Antibody changes at the surface of a gamma-glutamylcyclotransferase

The target is a gamma-glutamylcyclotransferase from the TACK group, possibly a single domain of it: MSRREHAVLEGFRLEFNKISSQNPREGYANIVRDPESVVEGILYEIEESDLRKLDKFKGYPSHYRRTRVYVKLDNGERVEAITYIAQPEKVKSGLRPSKEYLSHLLRGSDLLSKEYCEKLKRIPTL

The starting antibody Fv, numbered sequentially along each chain: VH: EVQLQQSGAELVRAGSSVKMSCKASGYTFTDSYMNWVKQRPGQGLEWIGYINADKGVSKYNEKFKGKTTLTVDKSSSTAYMQLRSLTSEDSAVYFCARTRSLIALPYMDYWGQGTTLTVSS VL: DIQMTQTTSSLSASLGDRVTISCRASQDILDNLNWYQQKPDGTVKLLIYYADILQSGVPSRFSGSGSGTDYSLTISNLEQEDIATYFCQQSLQFPLTFGGGTKLEIK

A model of the two together, with the target as the first chain:
């Protein structure tokens, strides 16, 4: 990965509503459309071969689909990026991330705002 | 099976108000937004707005602010639309249509049968 | 507001034909494009969402394609029940907006 920058996706909200094939109460990360919200994340530049590996890890296309979005960088620049969204039939309300899964996401959150990180820490877990 | 059952046809006088309903069944009502869409005779479709069935918060098309009020009753899984100060321009078929609130890609996956409103002078 | 244009307001075809209905957005909508069918009795159903994903229960003869500003709905083996008006709709930004519709008739 040769690029690693803080980025903001406007008009979406982070949820943990993608079902697990292993645990019926566990949810994995997903974004949902919400005009009043933002998602903070990290923009990476990756090779095509790395994208195929990420596709396999995400269970593309059966669990997730790739989609194009515009993200906003700290300098105000808008950049087209690819992100994963859960297939509509793979989402369910009432799910929670495991403590382990959430802690893994938090370890990768070094570029996110302090406020957003505190919001993530308050997410209920199993 | 998901169903949206709308209230019956209305014939009302200009200047009055009307409130129509959309009763949902076959799914968790609070996991959705309810959209409302207007269709005048022989014309296309116009999005009026939506209401979050859980929170009761609405978003309106600017054209319909002041004309419409959207509400929900969670206990009966019913969405309502009130139109006020009716004119002949309000004569149309009005649809309710569901969007799931748990998805990234908004689309109106189930539609009611429509309510015909006729405004007479 | 994002304007959606369906330049063909009415289209005639024969049973068994392959029919393509076009839709153009006034700006890139990032595949946030849905297709709806309105039957003559007024009933409206979702056919396609996110440009090319078929809604459950919709026959496989329907397909969507396109990207950016240009999108299409294709019916690959036209049947009598496909007599309807077809609307595209963008969901990238509010207000949500529809194309003017394309009425499909059998010759």
């Amino acid at each position: 990965m040769s690029r690693r920058e803080h980025a903001v996706l406007e008009g979406f909200r982070l949820e943990f509503n993608k079902i697990s094939s292993q645990n019926p109460r566990e949810g994995y990360a997903n974004i949902v459309r919400d005009p009043e919200s933002v998602v903070e994340g990290i923009l990476y530049e990756i090779e095509e071969s790395d994208l195929r590996k990420l596709d396999k890890f995400k269970g593309y296309p059966s669990h997730y689909r790739r989609t194009r979005v515009y993200v906003k960088l700290d300098n105000g620049e808008r950049v087209e990026a690819i992100t994963y969204i859960a297939q509509p039939e793979k989402v369910k309300s009432g799910l929670r991330p495991s403590k382990e899964y959430l802690s893994h996401l938090l370890r990768g959150s070094d570029l996110l705002s302090k406020e957003y990180c505190e919001k993530l820490k308050r997410i209920p877990t199993l | 099976e998901v169903q949206l059952q709308q209230s019956g046809a209305e014939l009302v006088r200009a200047g009055s108000s009307v409130k129509m309903s959309c009763k949902a069944s076959g799914y968790t009502f609070t996991d959705s937004y309810m959209n409302w869409v207007k269709q005048r005779p022989g014309q296309g479709l116009e999005w009026i707005g939506y209401i979050n069935a859980d929170k009761g918060v609405s978003k309106y098309n600017e054209k319909f602010k002041g004309k419409t009020t959207l509400t929900v009753d969670k206990s009966s899984s019913t969405a309502y639309m009130q139109l006020r100060s009716l004119t002949s321009e309000d004569s149309a078929v009005y649809f309710c249509a569901r969007t799931r609130s748990l998805i990234a890609l908004p689309y109106m996956d189930y539609w009611g049968q429509g309510t015909t409103l006729t405004v007479s002078s | 507001d994002i304007q959606m244009t369906q330049t063909t307001s009415s289209l005639s075809a024969s049973l068994g034909d392959r029919v393509t209905i076009s839709c153009r957005a006034s700006q890139d909508i990032l595949d946030n494009l849905n297709w709806y069918q309105q039957k003559p009795d007024g009933t409206v159903k979702l056919l396609i969402y996110y440009a090319d994903i078929l809604q459950s229960g919709v026959p496989s003869r329907f397909s969507g394609s396109g990207s950016g500003t240009d999108y299409s709905l294709t019916i690959s083996n036209l049947e009598q029940e496909d007599i309807a008006t077809y609307f595209c709709q963008q969901s990238l930004q509010f207000p949500l907006t529809f194309g003017g519709g394309t009425k499909l008739e059998i010759k």

All structures and binding outcomes here are computed predictions, not measurements.

What does heavy R100->L + heavy Y107->F do to the starting design, our first template? In CDR-H3, R100 hydrogen-bonds to the backbone of target P88, and Y107 grazes that same proline.

Result: The mutant is predicted to weaken binding greatly, and the template stays. No reliable bound structure emerges. Leucine cannot supply arginine's side-chain hydrogen bond, which may matter, but the two changes are not tested apart.

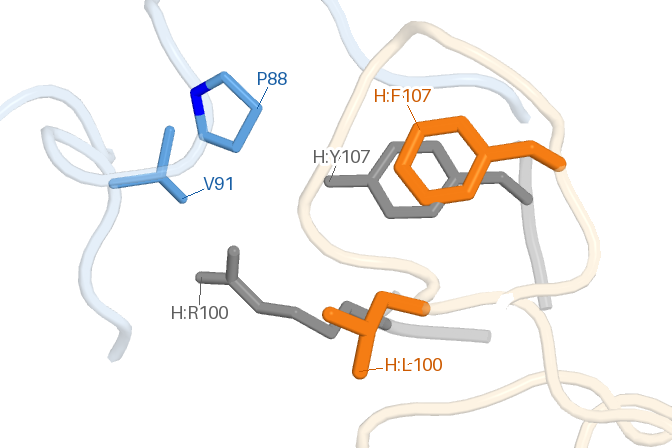
Heavy R100->L + heavy Y107->F near target P88 and V91, with old side chains gray, new ones orange and target residues blue. Here and below, any dashes link polar atoms that lie close in one sampled model; the text counts only contacts that most of the models share.

How does heavy I103->L fare? This CDR-H3 isoleucine makes a backbone-to-backbone hydrogen bond with target R33 and rests against target P88.

Result: Predicted binding is about the same, so I103 remains. Leucine keeps both interactions, and light Y50 adds a hydrogen bond to the backbone of target R68. An aliphatic side chain of equal size seems to serve equally well.

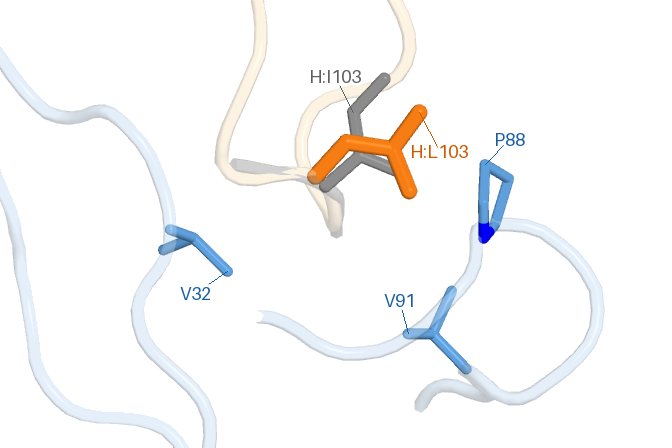
Heavy I103->L beside target V32, P88 and V91.

What about heavy K59->S + heavy I103->F? K59, in CDR-H2, has no lasting contact with the target, whereas I103 touches target R33 and P88.

Result: This pair is predicted to weaken binding sharply and is dropped. The complex cannot be modelled with confidence. Suspicion falls on position 103 because it lies in the interface, though this mutant alone cannot settle the matter.

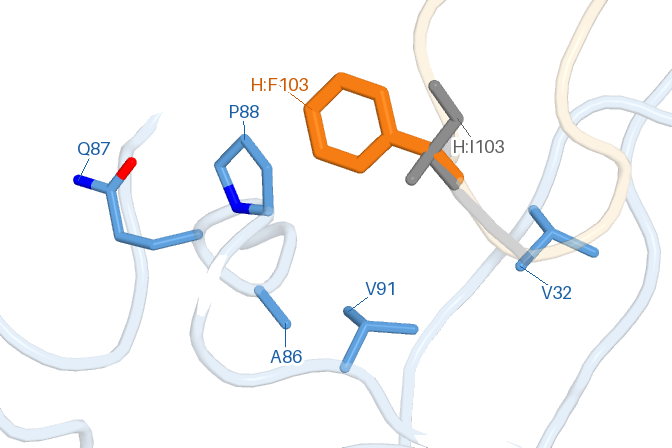
Heavy I103->F among target V32, A86, Q87, P88 and V91.

What happens with heavy I103->F by itself? The isoleucine again starts out bonded to the backbone of target R33 and nestled against target P88.

Result: The single change is also predicted to weaken binding greatly, and the template stands. Again there is no dependable structure, so phenylalanine is enough to explain the preceding loss. Since isoleucine and leucine both fit, the rigid ring is probably too bulky here.

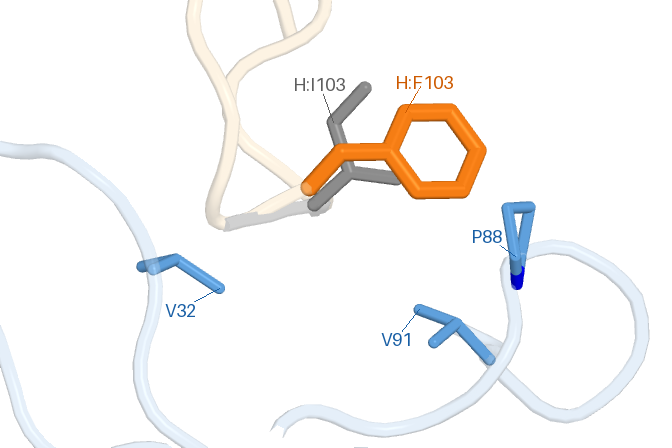
Heavy I103->F with target V32, P88 and V91.

Where does heavy L102->F + light N32->K lead? L102, in CDR-H3, hydrogen-bonds through its backbone to target N17 and leans on target S93. N32, in CDR-L1, makes no consistent contact.

Result: A large loss of binding is predicted, and neither change is kept. With no trustworthy model of the complex, the cause is open. The ring may crowd the target, or the lysine may be unwelcome near an arginine-rich surface.

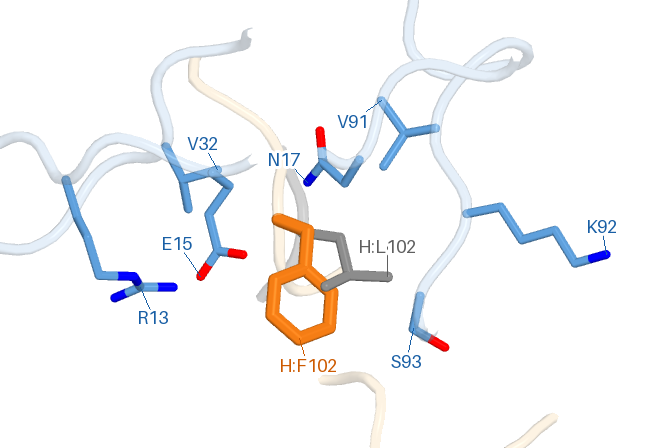
Heavy L102->F near target N17, V32, V91 and S93.

What follows from heavy L102->N + light D52->S? L102 contacts target N17 and S93, while D52, in CDR-L2, only brushes target R65.

Result: The mutant is predicted to strengthen binding and becomes the template. N102 keeps the backbone bond to target N17 and now lies against target V91, while S52 has no steady contact. Heavy Y33 gains a hydrogen bond to the backbone of target R33 and packing with target P35, and heavy K55 comes near the like-charged target R13. Light Y49 leaves target P88, and light L92 loses its bond to target R33. The antibody appears to settle a little differently, but neither change can be credited alone.

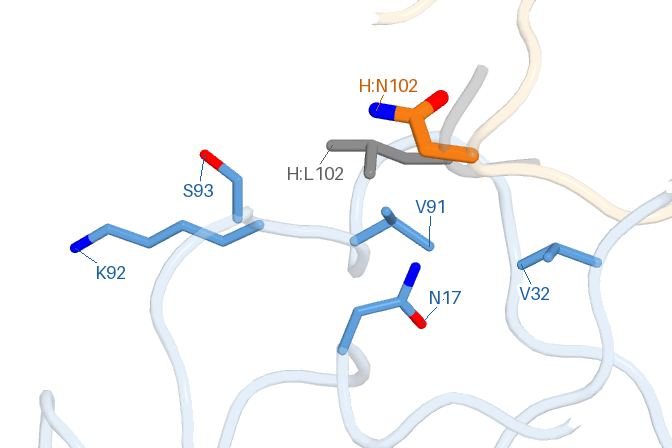
Heavy L102->N near target N17, V91 and S93.

What is the effect of heavy Y50->I + heavy A104->I? In the template, Y50 of CDR-H2 lies against target P35, and A104 of CDR-H3 sits on target I31 and I85.

Result: These changes are predicted to weaken binding severely and are set aside. No convincing bound arrangement is found. Isoleucine may overfill a space suited to alanine, or the tyrosine ring may be missed, or both.

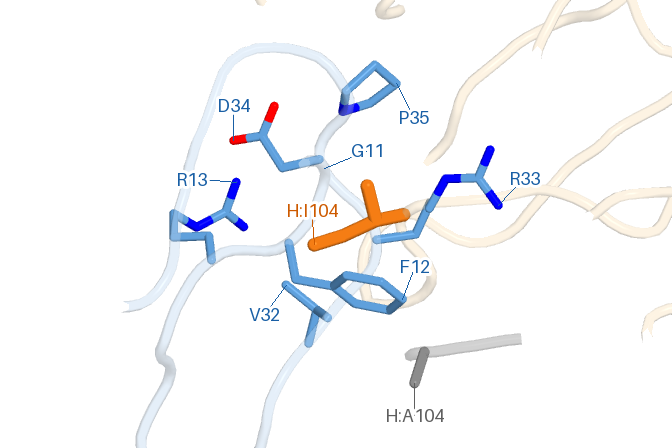
Heavy A104->I laid onto the template's pose, near target F12, R13, V32 and R33.

How does the interface respond to heavy L105->D? This CDR-H3 leucine makes a hydrophobic contact with target I85.

Result: Aspartate is predicted to strengthen binding, and it enters the template. It forms a salt bridge with target R65. The charge pairing apparently outweighs the lost leucine contact, along with the loss of heavy A104's packing on target I31 and light Y50's hydrogen bond to target T67. A hydrophobic contact can be worth trading when an opposite charge is within reach.

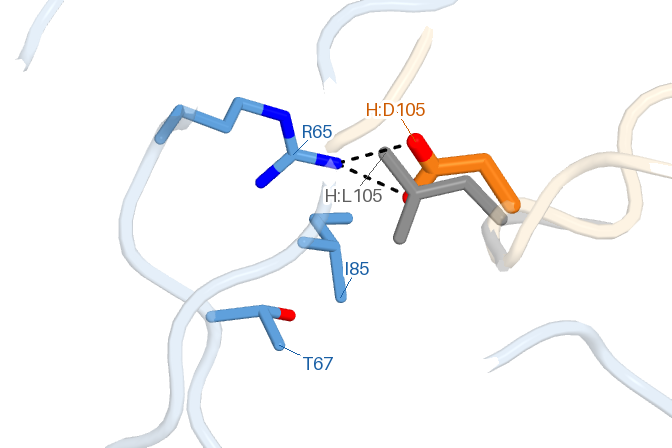
Heavy L105->D beside target R65, T67 and I85.

What does light L30->R do? The CDR-L1 leucine lies across target R68, V69, Y70 and E80.

Result: The change is predicted to weaken binding, so L30 stays. Arginine holds on to target Y70 only and makes no salt bridge with target E80. Light D28 loses its salt bridge to target R68 and heavy Y50 leaves target P35, although light Y50 regains its bond to target T67. A positive charge beside target R68 probably disturbs a patch that leucine covers well.

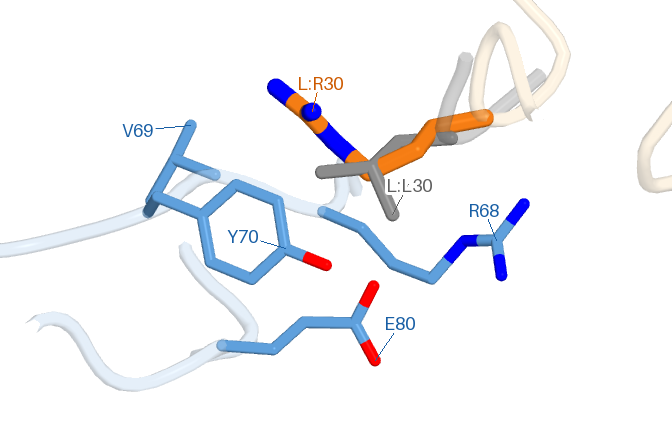
Light L30->R with target R68, V69, Y70 and E80.

How does heavy S101->V + light S91->G turn out? S101, in CDR-H3, lightly touches target R13, V32 and R33. S91, in CDR-L3, hydrogen-bonds to target R33 through its backbone.

Result: Together they are predicted to weaken binding greatly, and both serines are retained. G91 keeps the backbone bond, V101 still skims target R13 and V32, and light Y50 bonds to target T67. However, heavy Y33 loses its hold on target R33 and P35, and heavy Y50 also leaves that proline. The serines may help shape their loops, but the contacts do not show which change is responsible.

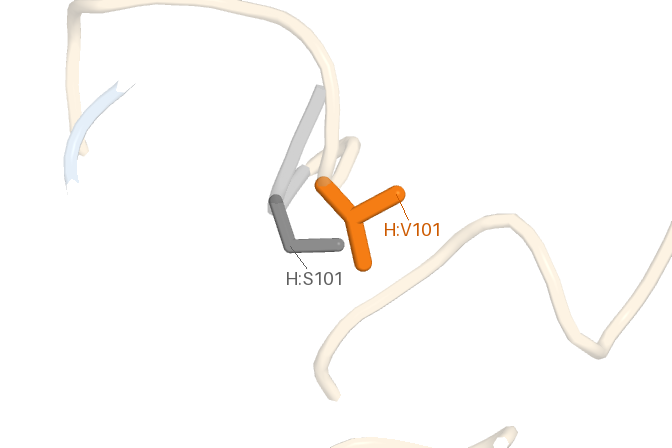
Heavy S101->V, with no target residue close enough to be drawn.

What if the charge is reversed with heavy D105->K? The template's aspartate pairs with target R65.

Result: Lysine is predicted to weaken binding, and D105 is kept. K105 hydrogen-bonds to target T67 and lies along target T67 and I85. Heavy A104 and light Y50 gain packing, but the salt bridge is gone, as are the contacts of heavy Y33 and Y50 around target P35. Aspartate outdoes both leucine and lysine, which suggests that negative charge is what this site rewards.

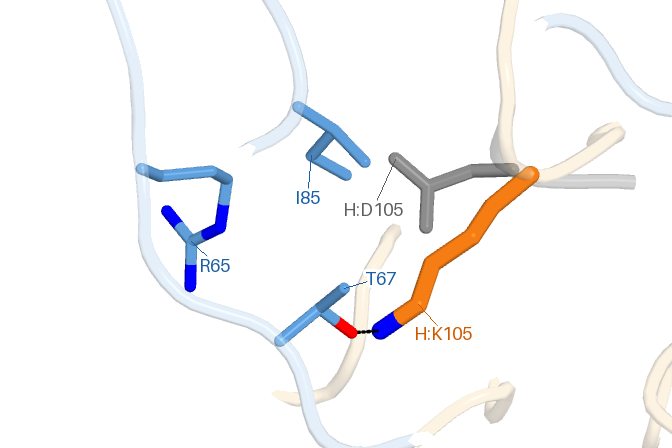
Heavy D105->K beside target R65, T67 and I85.

What comes of heavy P106->W? This CDR-H3 proline rests against target R33.

Result: The mutant is predicted to strengthen binding and takes over as the template. Tryptophan touches both target R33 and P35, and light L92 recovers its backbone bond to target R33. The broad ring likely covers more of the arginine and proline, in a place that has room for it.

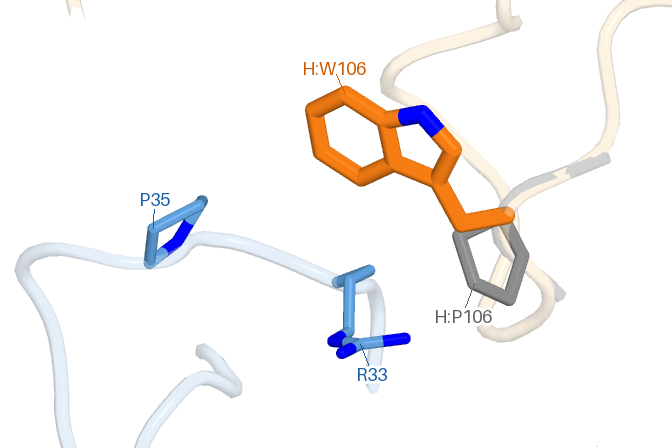
Heavy P106->W next to target R33 and P35.

What does heavy N102->E bring? In the current template, the asparagine's only steady contact is its backbone hydrogen bond to target N17.

Result: Predicted binding is essentially unchanged, and N102 stays. Glutamate keeps the backbone bond and finds no charged partner, so its negative charge seems to earn nothing here.

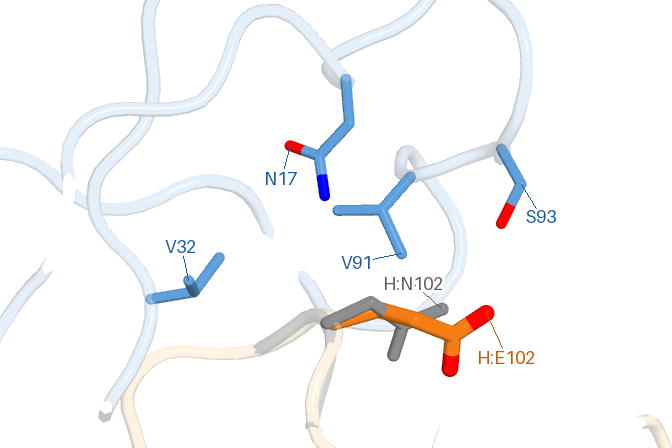
Heavy N102->E near target N17, V32, V91 and S93.

And what of heavy N102->L, which restores the starting residue? It replaces the same asparagine, bonded through its backbone to target N17.

Result: Binding is predicted to hold level, leaving the template as it is. Leucine keeps the bond and touches target S93 again. This hints that light D52->S contributed to the earlier paired gain, though the template has since changed and that serine is never tested alone.

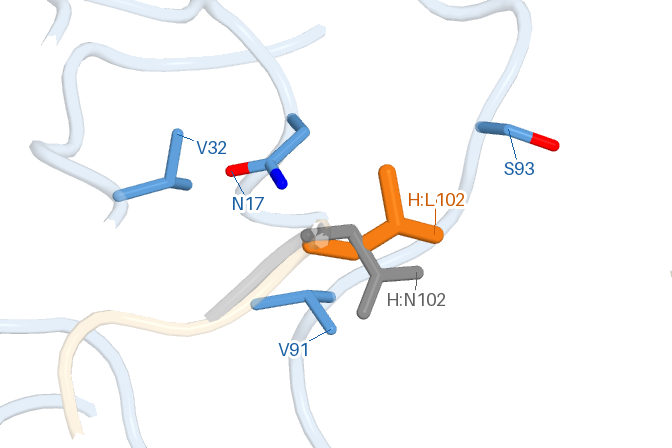
Heavy N102->L near target N17, V32, V91 and S93.

What is the outcome of light L92->F? This CDR-L3 leucine hydrogen-bonds to target R33 through its backbone.

Result: The prediction shows no real difference in binding, so L92 remains. Phenylalanine preserves the bond and reaches target Y70. Heavy N102 gains contact with target V91, while light L30 loses target E80. The gains and the loss may simply cancel.

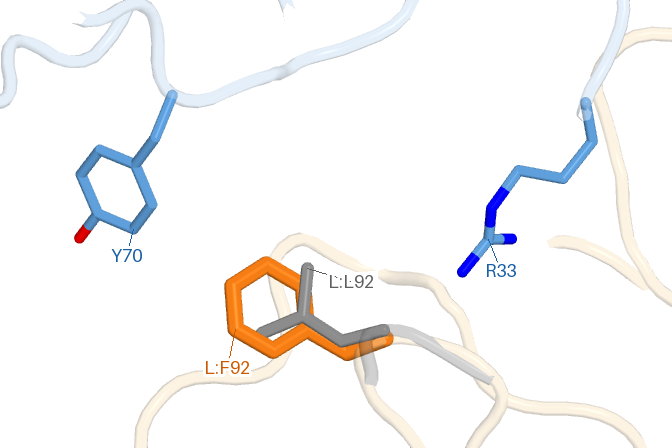
Light L92->F with target R33 and Y70.

The best design carries heavy L102->N + heavy L105->D + heavy P106->W + light D52->S, and is predicted, with a confidently modelled interface, to bind far more strongly than the start. Its sequence is: VH: EVQLQQSGAELVRAGSSVKMSCKASGYTFTDSYMNWVKQRPGQGLEWIGYINADKGVSKYNEKFKGKTTLTVDKSSSTAYMQLRSLTSEDSAVYFCARTRSNIADWYMDYWGQGTTLTVSS VL: DIQMTQTTSSLSASLGDRVTISCRASQDILDNLNWYQQKPDGTVKLLIYYASILQSGVPSRFSGSGSGTDYSLTISNLEQEDIATYFCQQSLQFPLTFGGGTKLEIK

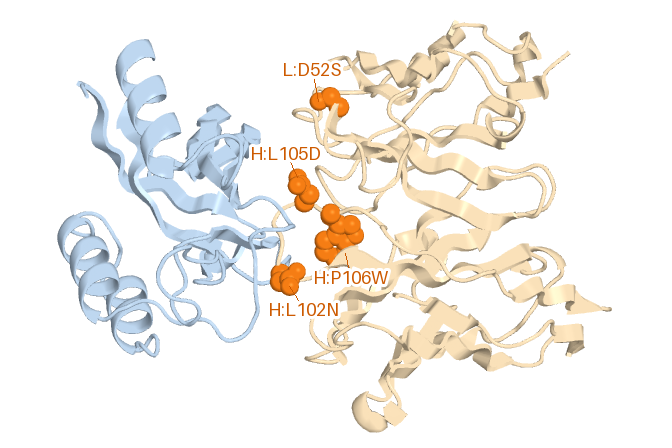
The final complex, with the target pale blue, the antibody pale orange and side chains that differ from the start as orange spheres.

What does this target want from a binder? The predictions favor a grip centered on target R33 and P35. Heavy I103, light S91 and light L92 bond to that arginine through their backbones, while the rings of heavy Y33, Y50 and W106 and light F94 surround the proline. They also favor acidic partners for the target's other interface arginines: heavy D105 for R65, and light D28 and D31 for R68. Light L30 supplies a hydrophobic side chain over target R68 to Y70, and light Y50 spans target R65 and T67.

Beside target P88, heavy 103 suits isoleucine or leucine. Heavy 102, which bonds through its backbone, accepts asparagine, glutamate or leucine, and light 92 accepts leucine or phenylalanine. The predictions argue against phenylalanine at heavy 103 and positive charge at heavy 105 or light 30. Heavy R100, S101, A104 and Y107 and light N32 and S91 are safest left alone, although the evidence for each comes only from paired changes.